Interviewer: The target is a putative bacterial pterin-4-alpha-carbinolamine dehydratase: MTREEFEPMLKELKGWEIKNDERLLKSYKFNDFKSSLKLANEIGELAERENHHPDLLVRWGELGIELWTHAVGGLTESDFILAAKIDKIKE

The starting antibody Fv, with heavy (HC) and light (LC) chains each numbered sequentially, is: VH: QVQLKESGPGLVAPSQSLSITCTVSGFSLTKYDVHWVRQPPGKGLEWLGVIHRRGGASYNSALMSRVSISKDNSKSQVFLKMKSLQTDDTAMYYCARLNTEGGLKMIGLDYWGQGTSVTVSS VL: QAVVTQESALTTSPGETVTLTCRSSTGAITPAQGANWVQEKPDHLFTGLIGGTNRRFPGVPARFSGSLIGDKAALTITGAQTEDEAIYFCALVFSREMVFGGGTKLTVL

Computed backbone of the complex, before any changes:
């Protein structure tokens, strides 16, 4: 996807940023490890249903999320669809 | 002219390691991903992995413990390494370029090497 | 892993229109999966034909076209020629992997 293609979809998302036009990133902050792990598991169940899987980094007080389509080395519409669904988990 | 050419050992003993070099010309490894694909005799194509234009690699999940892909941008070379070979690793091995021109609208493996035959036998 | 299914063999005649299909075990194929088509000729000569579902790579004859039809991706050869006798693979882009179909042997008689 080009920048012109993904910018409208990025605007529909909450707190996601794009790195090098190839990665879609978001971080959630918490006050303990348990909350980070809980959200990671919820995202994991969603990813299995969607057959599209993020990279997750579970830390004390933080969950880092990286979305990209590894097979093509960049972003596809599928990355943005999953990001939007992730946003709805914490809505 | 875009070209890819594989060079490998031909014959490998069971349990040994495989190294294949893909030499490219007519394009930069900093602008295009290169994929590795194999075809066992009489069978279809199996995707092995990809080396990304910005560096880093992704692998077929069934093989990722045994496969490593790297590159040298300045030498226009991509390397496939595979360990613990068995007889069912006998195949033609190919490198292919992922087309990313026009963004991802033309995504697909446009140019392929001629392949190199690898036989795993004692 | 997702399974990509193609017809094992099809036969056509010179001048006829033939359509090869590609189906995903995960459901309807979407534009995001970037269906792409590759031709294998003897001996092990692979050439990309179609990328991004429907875009011909440079140098590919105009008789080759790609589309989505219903739930499937399709490669259509309008006015098949004897040199089109080959094996045709589709490939689909998934999150972490590219997956090939089993290939369709096209015979032109």
């Amino acid at each position: 996807m080009t920048r012109e293609e993904f910018e409208p979809m990025l605007k529909e998302l909450k707190g996601w940023e794009i790195k090098n036009d190839e990665r879609l990133l978001k971080s959630y902050k918490f006050n303990d490890f348990k909350s980070s792990l809980k959200l990671a598991n919820e995202i994991g169940e969603l990813a299995e249903r969607e057959n599209h899987h993020p990279d997750l980094l579970v830390r004390w007080g933080e969950l880092g999320i990286e979305l990209w389509t590894h097979a093509v080395g960049g972003l596809t519409e599928s990355d943005f669809i999953l990001a939007a669904k992730i946003d709805k988990i914490k809505e | 002219q875009v070209q890819l050419k594989e060079s490998g050992p031909g014959l490998v003993a069971p349990s040994q390691s495989l190294s294949i070099t893909c030499t490219v010309s007519g394009f930069s490894l900093t602008k295009y991903d290169v994929h590795w694909v194999r075809q066992p005799p009489g069978k279809g194509l199996e995707w092995l992995g990809v080396i990304h234009r910005r560096g880093g690699a992704s692998y077929n999940s069934a093989l990722m413990s045994r496969v490593s892909i790297s590159k040298d941008n300045s030498k226009s070379q991509v390397f496939l390494k595979m360990k613990s070979l068995q007889t069912d690793d006998t195949a033609m091995y190919y490198c292919a370029r992922l087309n990313t021109e026009g963004g991802l609208k033309m995504i697909g493996l446009d140019y392929w090497g001629q392949g190199t035959s690898v036989t795993v036998s004692s | 892993q997702a399974v990509v299914t193609q017809e094992s063999a099809l036969t056509t005649s010179p001048g006829e229109t033939v359509t090869l299909t590609c189906r995903s075990s995960t459901g309807a194929i979407t534009p995001a999966q970037g269906a792409n088509w590759v031709q294998e000729k003897p001996d092990h000569l692979f050439t990309g034909l179609i990328g991004g579902t429907n875009r011909r790579f440079p140098g590919v004859p105009a008789r080759f076209s790609g589309s989505l039809i219903g739930d499937k991706a399709a490669l259509t050869i309008t006015g098949a020629q004897t040199e089109d006798e080959a094996i045709y693979f589709c490939a689909l882009v998934f999150s972490r992997e590219m997956v090939f179909g089993g290939g369709t042997k096209l015979t032109v008689l």

Designer: All structures and binding outcomes here are computed predictions, not assay results.

Interviewer: With phenylalanine in place of HC Ile107, how does the first trial compare with the starting design?

Designer: It is predicted to bind comparably, so the start remains the incumbent. This CDR-H3 residue already rests against target Val72. The ring also reaches target Thr76, and HC His35 gains a hydrogen bond to the target's Ala71 backbone, without evident benefit.

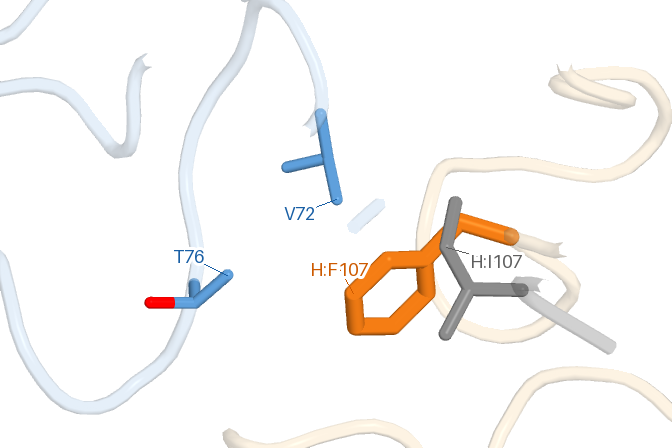
Phenylalanine (orange) in place of HC Ile107 (gray), with target Val72 and Thr76 (blue). Only one of the repeated predictions is pictured each time, with dashes for its possible hydrogen bonds; a bond that most other predictions lack is treated as absent in the text.

Interviewer: Would glycine in place of HC Leu98 make a stronger or weaker candidate?

Designer: Weaker, the prediction says. Leucine in CDR-H3 lies against target Val72. The variant has no reliable pose, so I can only infer that losing this hydrophobic contact hurts.

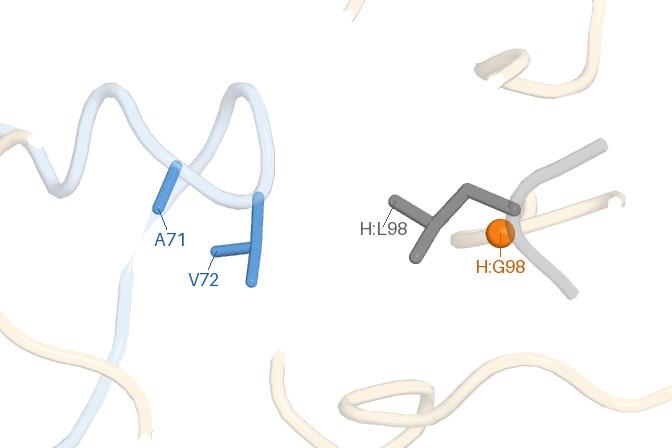
Glycine in place of HC Leu98, with target Ala71 and Val72.

Interviewer: Consider glutamine in place of LC Ser95. Does it raise, lower or preserve binding?

Designer: It raises predicted binding greatly, and becomes the incumbent. Serine in CDR-L3 touches target His52 and hydrogen-bonds to the backbones of target His53 and His70. Glutamine keeps those contacts, packs against His53, and adds bonds to the target backbone at Trp68 and Ala71, though HC Ser58 loses its bond to His70. The Ala71 bond comes from glutamine's own backbone, while its longer side chain probably supplies the reach to Trp68.

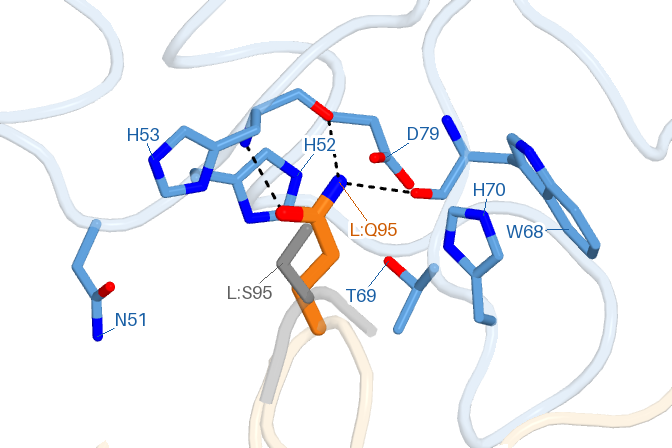
Glutamine in place of LC Ser95, with target His52, His53, Trp68 and His70.

Interviewer: With phenylalanine in place of HC His52, how does the binder compare with the incumbent?

Designer: It is predicted to bind worse. Both rings, in CDR-H2, sit against target Trp68 and Gly73. Phenylalanine adds packing on target His70 but cannot make histidine's hydrogen bond to that residue's backbone, which likely matters more.

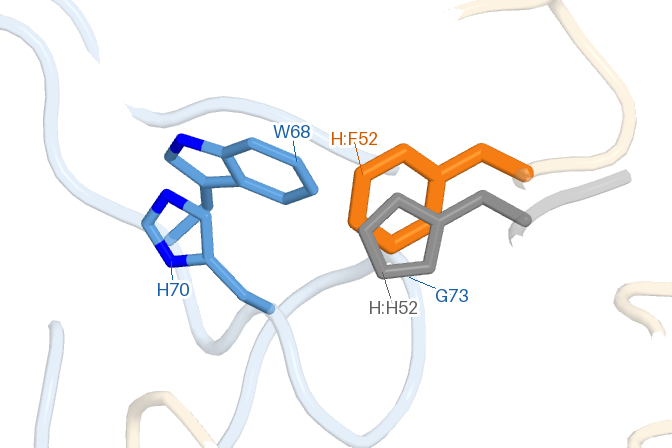
Phenylalanine in place of HC His52, with target Trp68, His70 and Gly73.

Interviewer: Would tyrosine in place of LC Gln95 be stronger or weaker?

Designer: Far weaker, as modelled. Tyrosine gains packing and a hydrogen bond with target His70, but loses the bond to the target's Trp68 backbone. The placement of a polar group seems to count for more than added bulk.

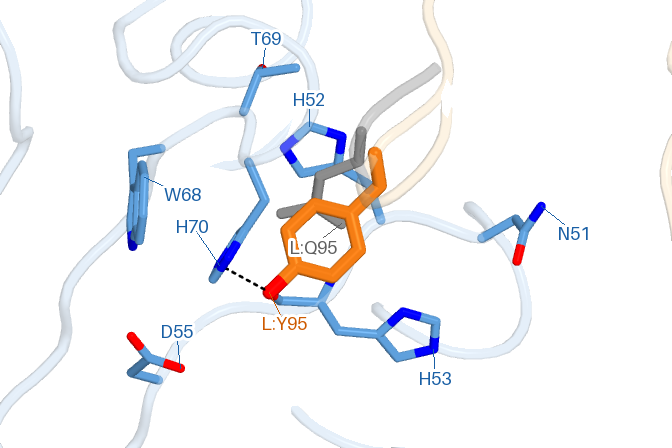
Tyrosine in place of LC Gln95, with target His52, His53, Trp68 and His70.

Interviewer: Take serine in place of HC Thr100. What happens to binding?

Designer: Predicted binding is preserved, and the incumbent stays. Neither residue makes lasting contact with the target from this CDR-H3 position. LC Ala32 loses touch with target Glu77, apparently at little cost.

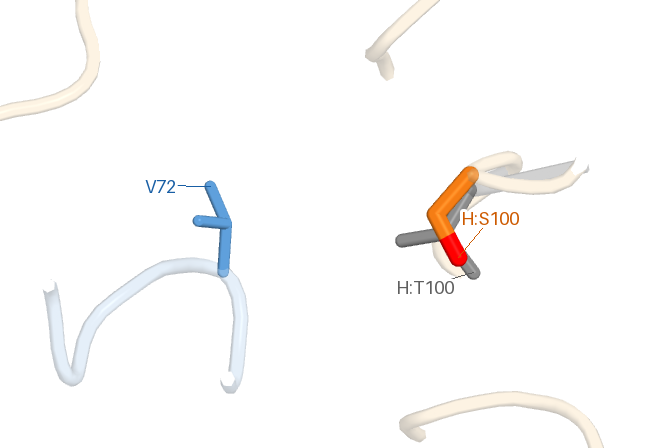
Serine in place of HC Thr100, with target Val72.

Interviewer: How does glycine in place of LC Val93 compare?

Designer: It is predicted to bind far worse. Valine in CDR-L3 packs against target Val72, whereas glycine only grazes target Ala71. Other contacts rearrange: HC Ser58 picks up target His70 and HC Leu104 reaches Val72, but HC His52 loses its bond to the His70 backbone and LC Ala32 leaves target Glu77. Valine may both cover Val72 and steady the surrounding interface.

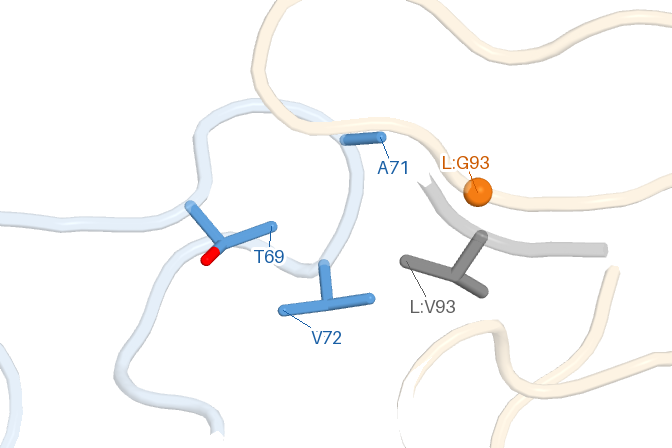
Glycine in place of LC Val93, with target Thr69, Ala71 and Val72.

Interviewer: Would leucine in place of HC Asp33 make a stronger or weaker candidate?

Designer: Stronger, by prediction, and it joins LC Gln95 in the incumbent. Aspartate in CDR-H1 only skims target Val72 and Gly73, while leucine settles against Val72. Replacing a charge with hydrocarbon beside that valine plausibly outweighs the packing lost between HC Arg54 and target Glu22, and between LC Ala32 and target Glu77.

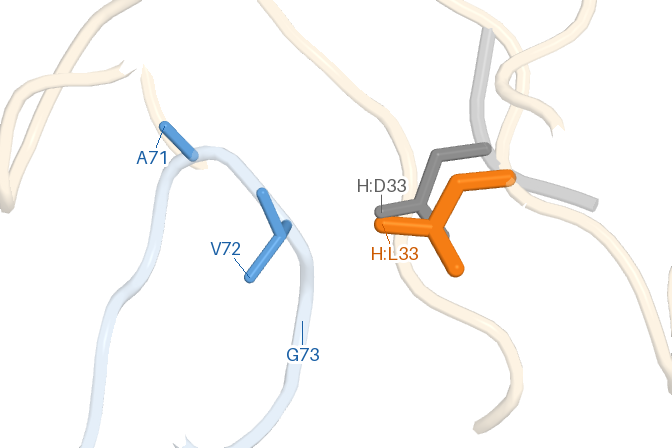
Leucine in place of HC Asp33, with target Ala71, Val72 and Gly73.

Interviewer: Consider serine in place of LC Gln95. Does it raise, lower or preserve binding?

Designer: It lowers computed binding. This reversion gives up the bonds to the target backbone at Trp68 and Ala71. HC Ser58 regains target His70 and HC His35 meets Ala71, but that apparently falls short of compensating.

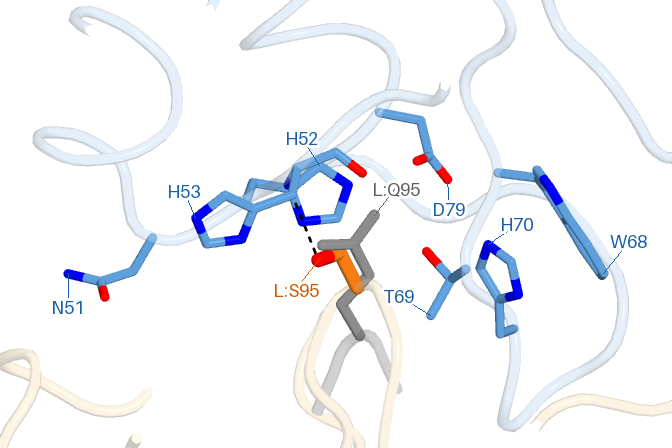
Serine in place of LC Gln95, with target His52, His53, Trp68 and His70.

Interviewer: With tyrosine in place of HC Ile107, how does the binder compare?

Designer: It is expected to bind comparably, so isoleucine stays. Tyrosine keeps the contact with target Val72 and hydrogen-bonds to the backbones of target Met1 and Leu75, while HC Arg54 leaves target Asn20. All three residues tried here cover Val72, which may be all this position needs.

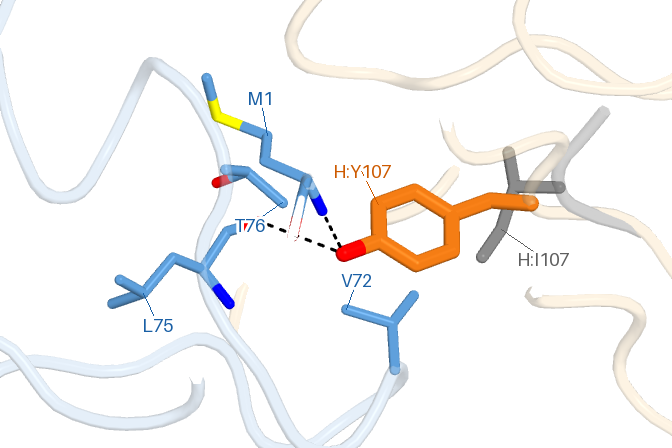
Tyrosine in place of HC Ile107, with target Met1, Val72, Leu75 and Thr76.

Interviewer: Would asparagine in place of LC Arg96 be stronger or weaker?

Designer: Weaker, as predicted here. Arginine in CDR-L3 lies against target His70 and hydrogen-bonds to it. Asparagine merely brushes target His70 and Ala71, probably because it is too short to do either job.

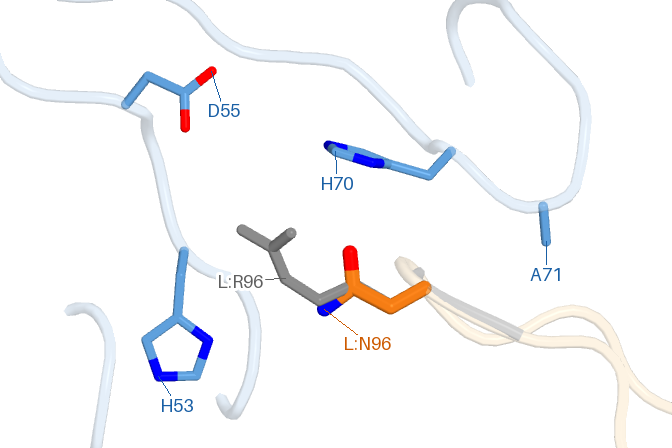
Asparagine in place of LC Arg96, with target His53, Asp55, His70 and Ala71.

Interviewer: Take serine in place of LC Phe94. What does that mutation do to binding?

Designer: It lowers predicted binding. Both residues make only glancing contact with target Thr69 and Ala71, so the contacts don't explain it. The ring might support the shape of CDR-L3.

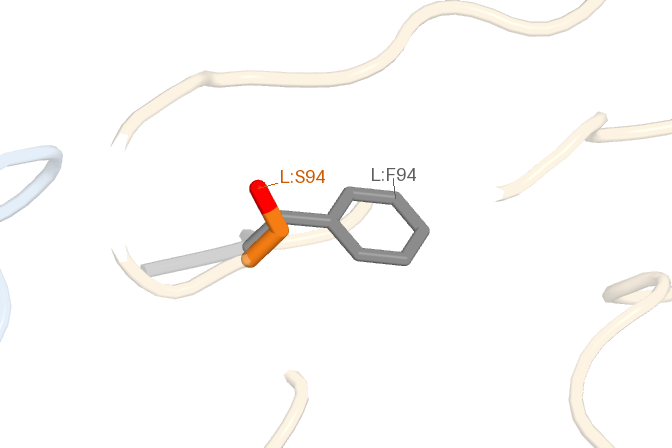
Serine in place of LC Phe94, with no target residue close enough to draw.

Interviewer: How does arginine in place of HC Gly103 compare with the incumbent?

Designer: Modelled binding is about the same, and glycine stays. This CDR-H3 glycine scarcely meets target Met1, Thr2 and Glu5. Arginine rests against Glu5, but no salt bridge appears despite their opposite charges.

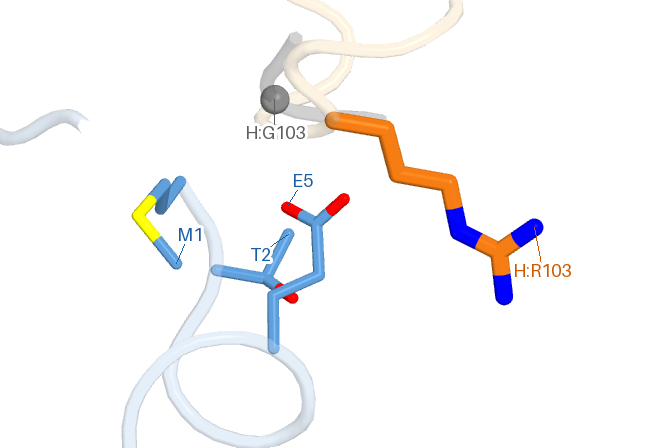
Arginine in place of HC Gly103, with target Met1, Thr2 and Glu5.

Interviewer: Would leucine in place of LC Gln95 make a stronger or weaker candidate?

Designer: Far weaker, by prediction. Leucine packs against target His52, His53 and His70 and retains the backbone-to-backbone bonds, but its side chain cannot bond to the target backbone at His53 or Trp68. Serine and tyrosine also lack the Trp68 bond, which suggests that glutamine's amide is what suits this site.

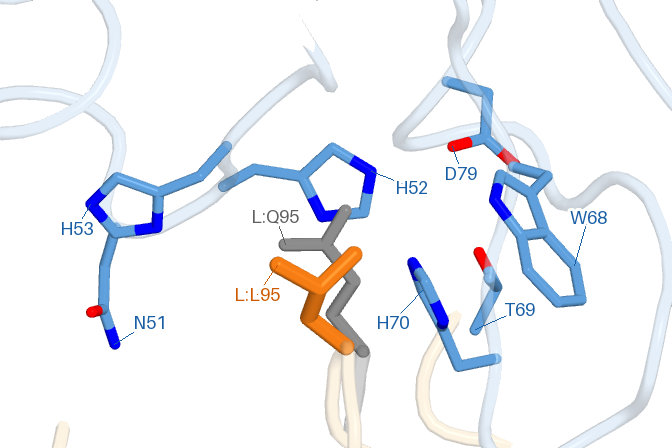
Leucine in place of LC Gln95, with target His52, His53, Trp68 and His70.

Interviewer: Consider proline in place of LC Glu97. Does it raise, lower or preserve binding?

Designer: It lowers computed binding. Glutamate hardly reaches target Ala71, and proline has no stable contact, yet the pose shifts. HC Arg53 loses its salt bridge to target Glu22, HC Arg54 leaves target Asn20, and LC Val93 comes off target Val72, although HC His35 and HC Ser58 gain contacts. Proline's constrained backbone may distort CDR-L3.

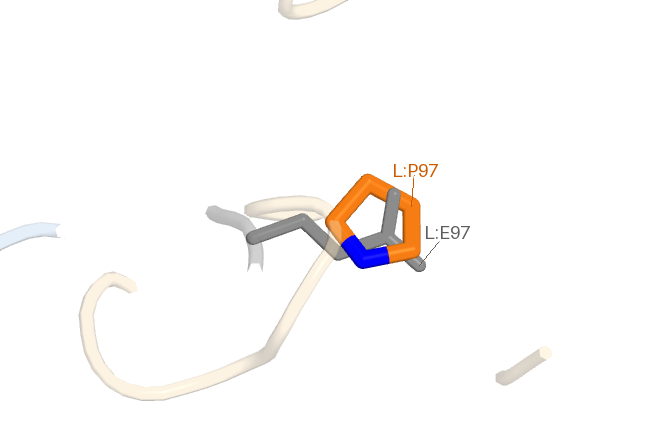
Proline in place of LC Glu97, with the old binder laid onto the new pose and no target residue close enough to draw.

Interviewer: With phenylalanine in place of HC Leu104, how does the binder compare?

Designer: It is predicted to bind better, and becomes the incumbent. Both side chains pack against target Met1 and Thr76, but now the backbones of HC Phe104 and HC Lys105 hydrogen-bond to target Glu5. The larger ring may seat CDR-H3 where those bonds can form.

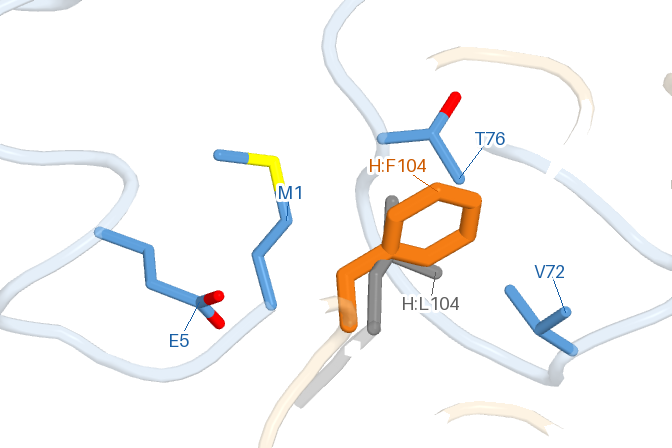
Phenylalanine in place of HC Leu104, with target Met1, Glu5, Val72 and Thr76.

Interviewer: Which design is best overall?

Designer: The one carrying LC Gln95, HC Leu33 and HC Phe104. It is predicted to bind far better than the start, with a confidently modelled interface. Its sequence is: VH: QVQLKESGPGLVAPSQSLSITCTVSGFSLTKYLVHWVRQPPGKGLEWLGVIHRRGGASYNSALMSRVSISKDNSKSQVFLKMKSLQTDDTAMYYCARLNTEGGFKMIGLDYWGQGTSVTVSS VL: QAVVTQESALTTSPGETVTLTCRSSTGAITPAQGANWVQEKPDHLFTGLIGGTNRRFPGVPARFSGSLIGDKAALTITGAQTEDEAIYFCALVFQREMVFGGGTKLTVL

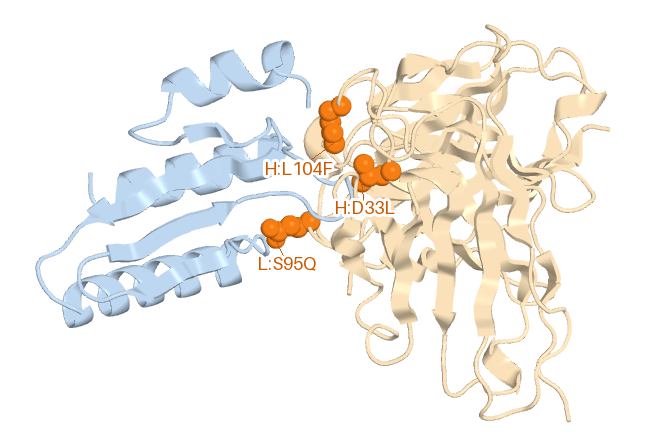
The final complex, with the target pale blue, the binder pale orange and the side chains that differ from the start as orange spheres.

Interviewer: What does this target want from a binder?

Designer: The predictions favor hydrophobic cover for target Val72, supplied by HC Leu33, HC Leu98, HC Ile107 and LC Val93. Beside that patch, they favor polar side chains that reach the target's backbone: above all LC Gln95, bonding to His53 and Trp68, and also HC His52, bonding to His70. The long LC Arg96 suits target His70, and the aromatic HC Phe104 suits target Met1 and Thr76. HC Arg53 and HC Arg54 pair with target Glu22, though no trial isolates their value.

The predictions disfavor glycine at HC 98 or LC 93, giving up those hydrogen bonds for extra packing, and serine at LC 94 or proline at LC 97, despite how little those two positions touch the target. Extra bulk at HC 103 or HC 107 brings no predicted gain.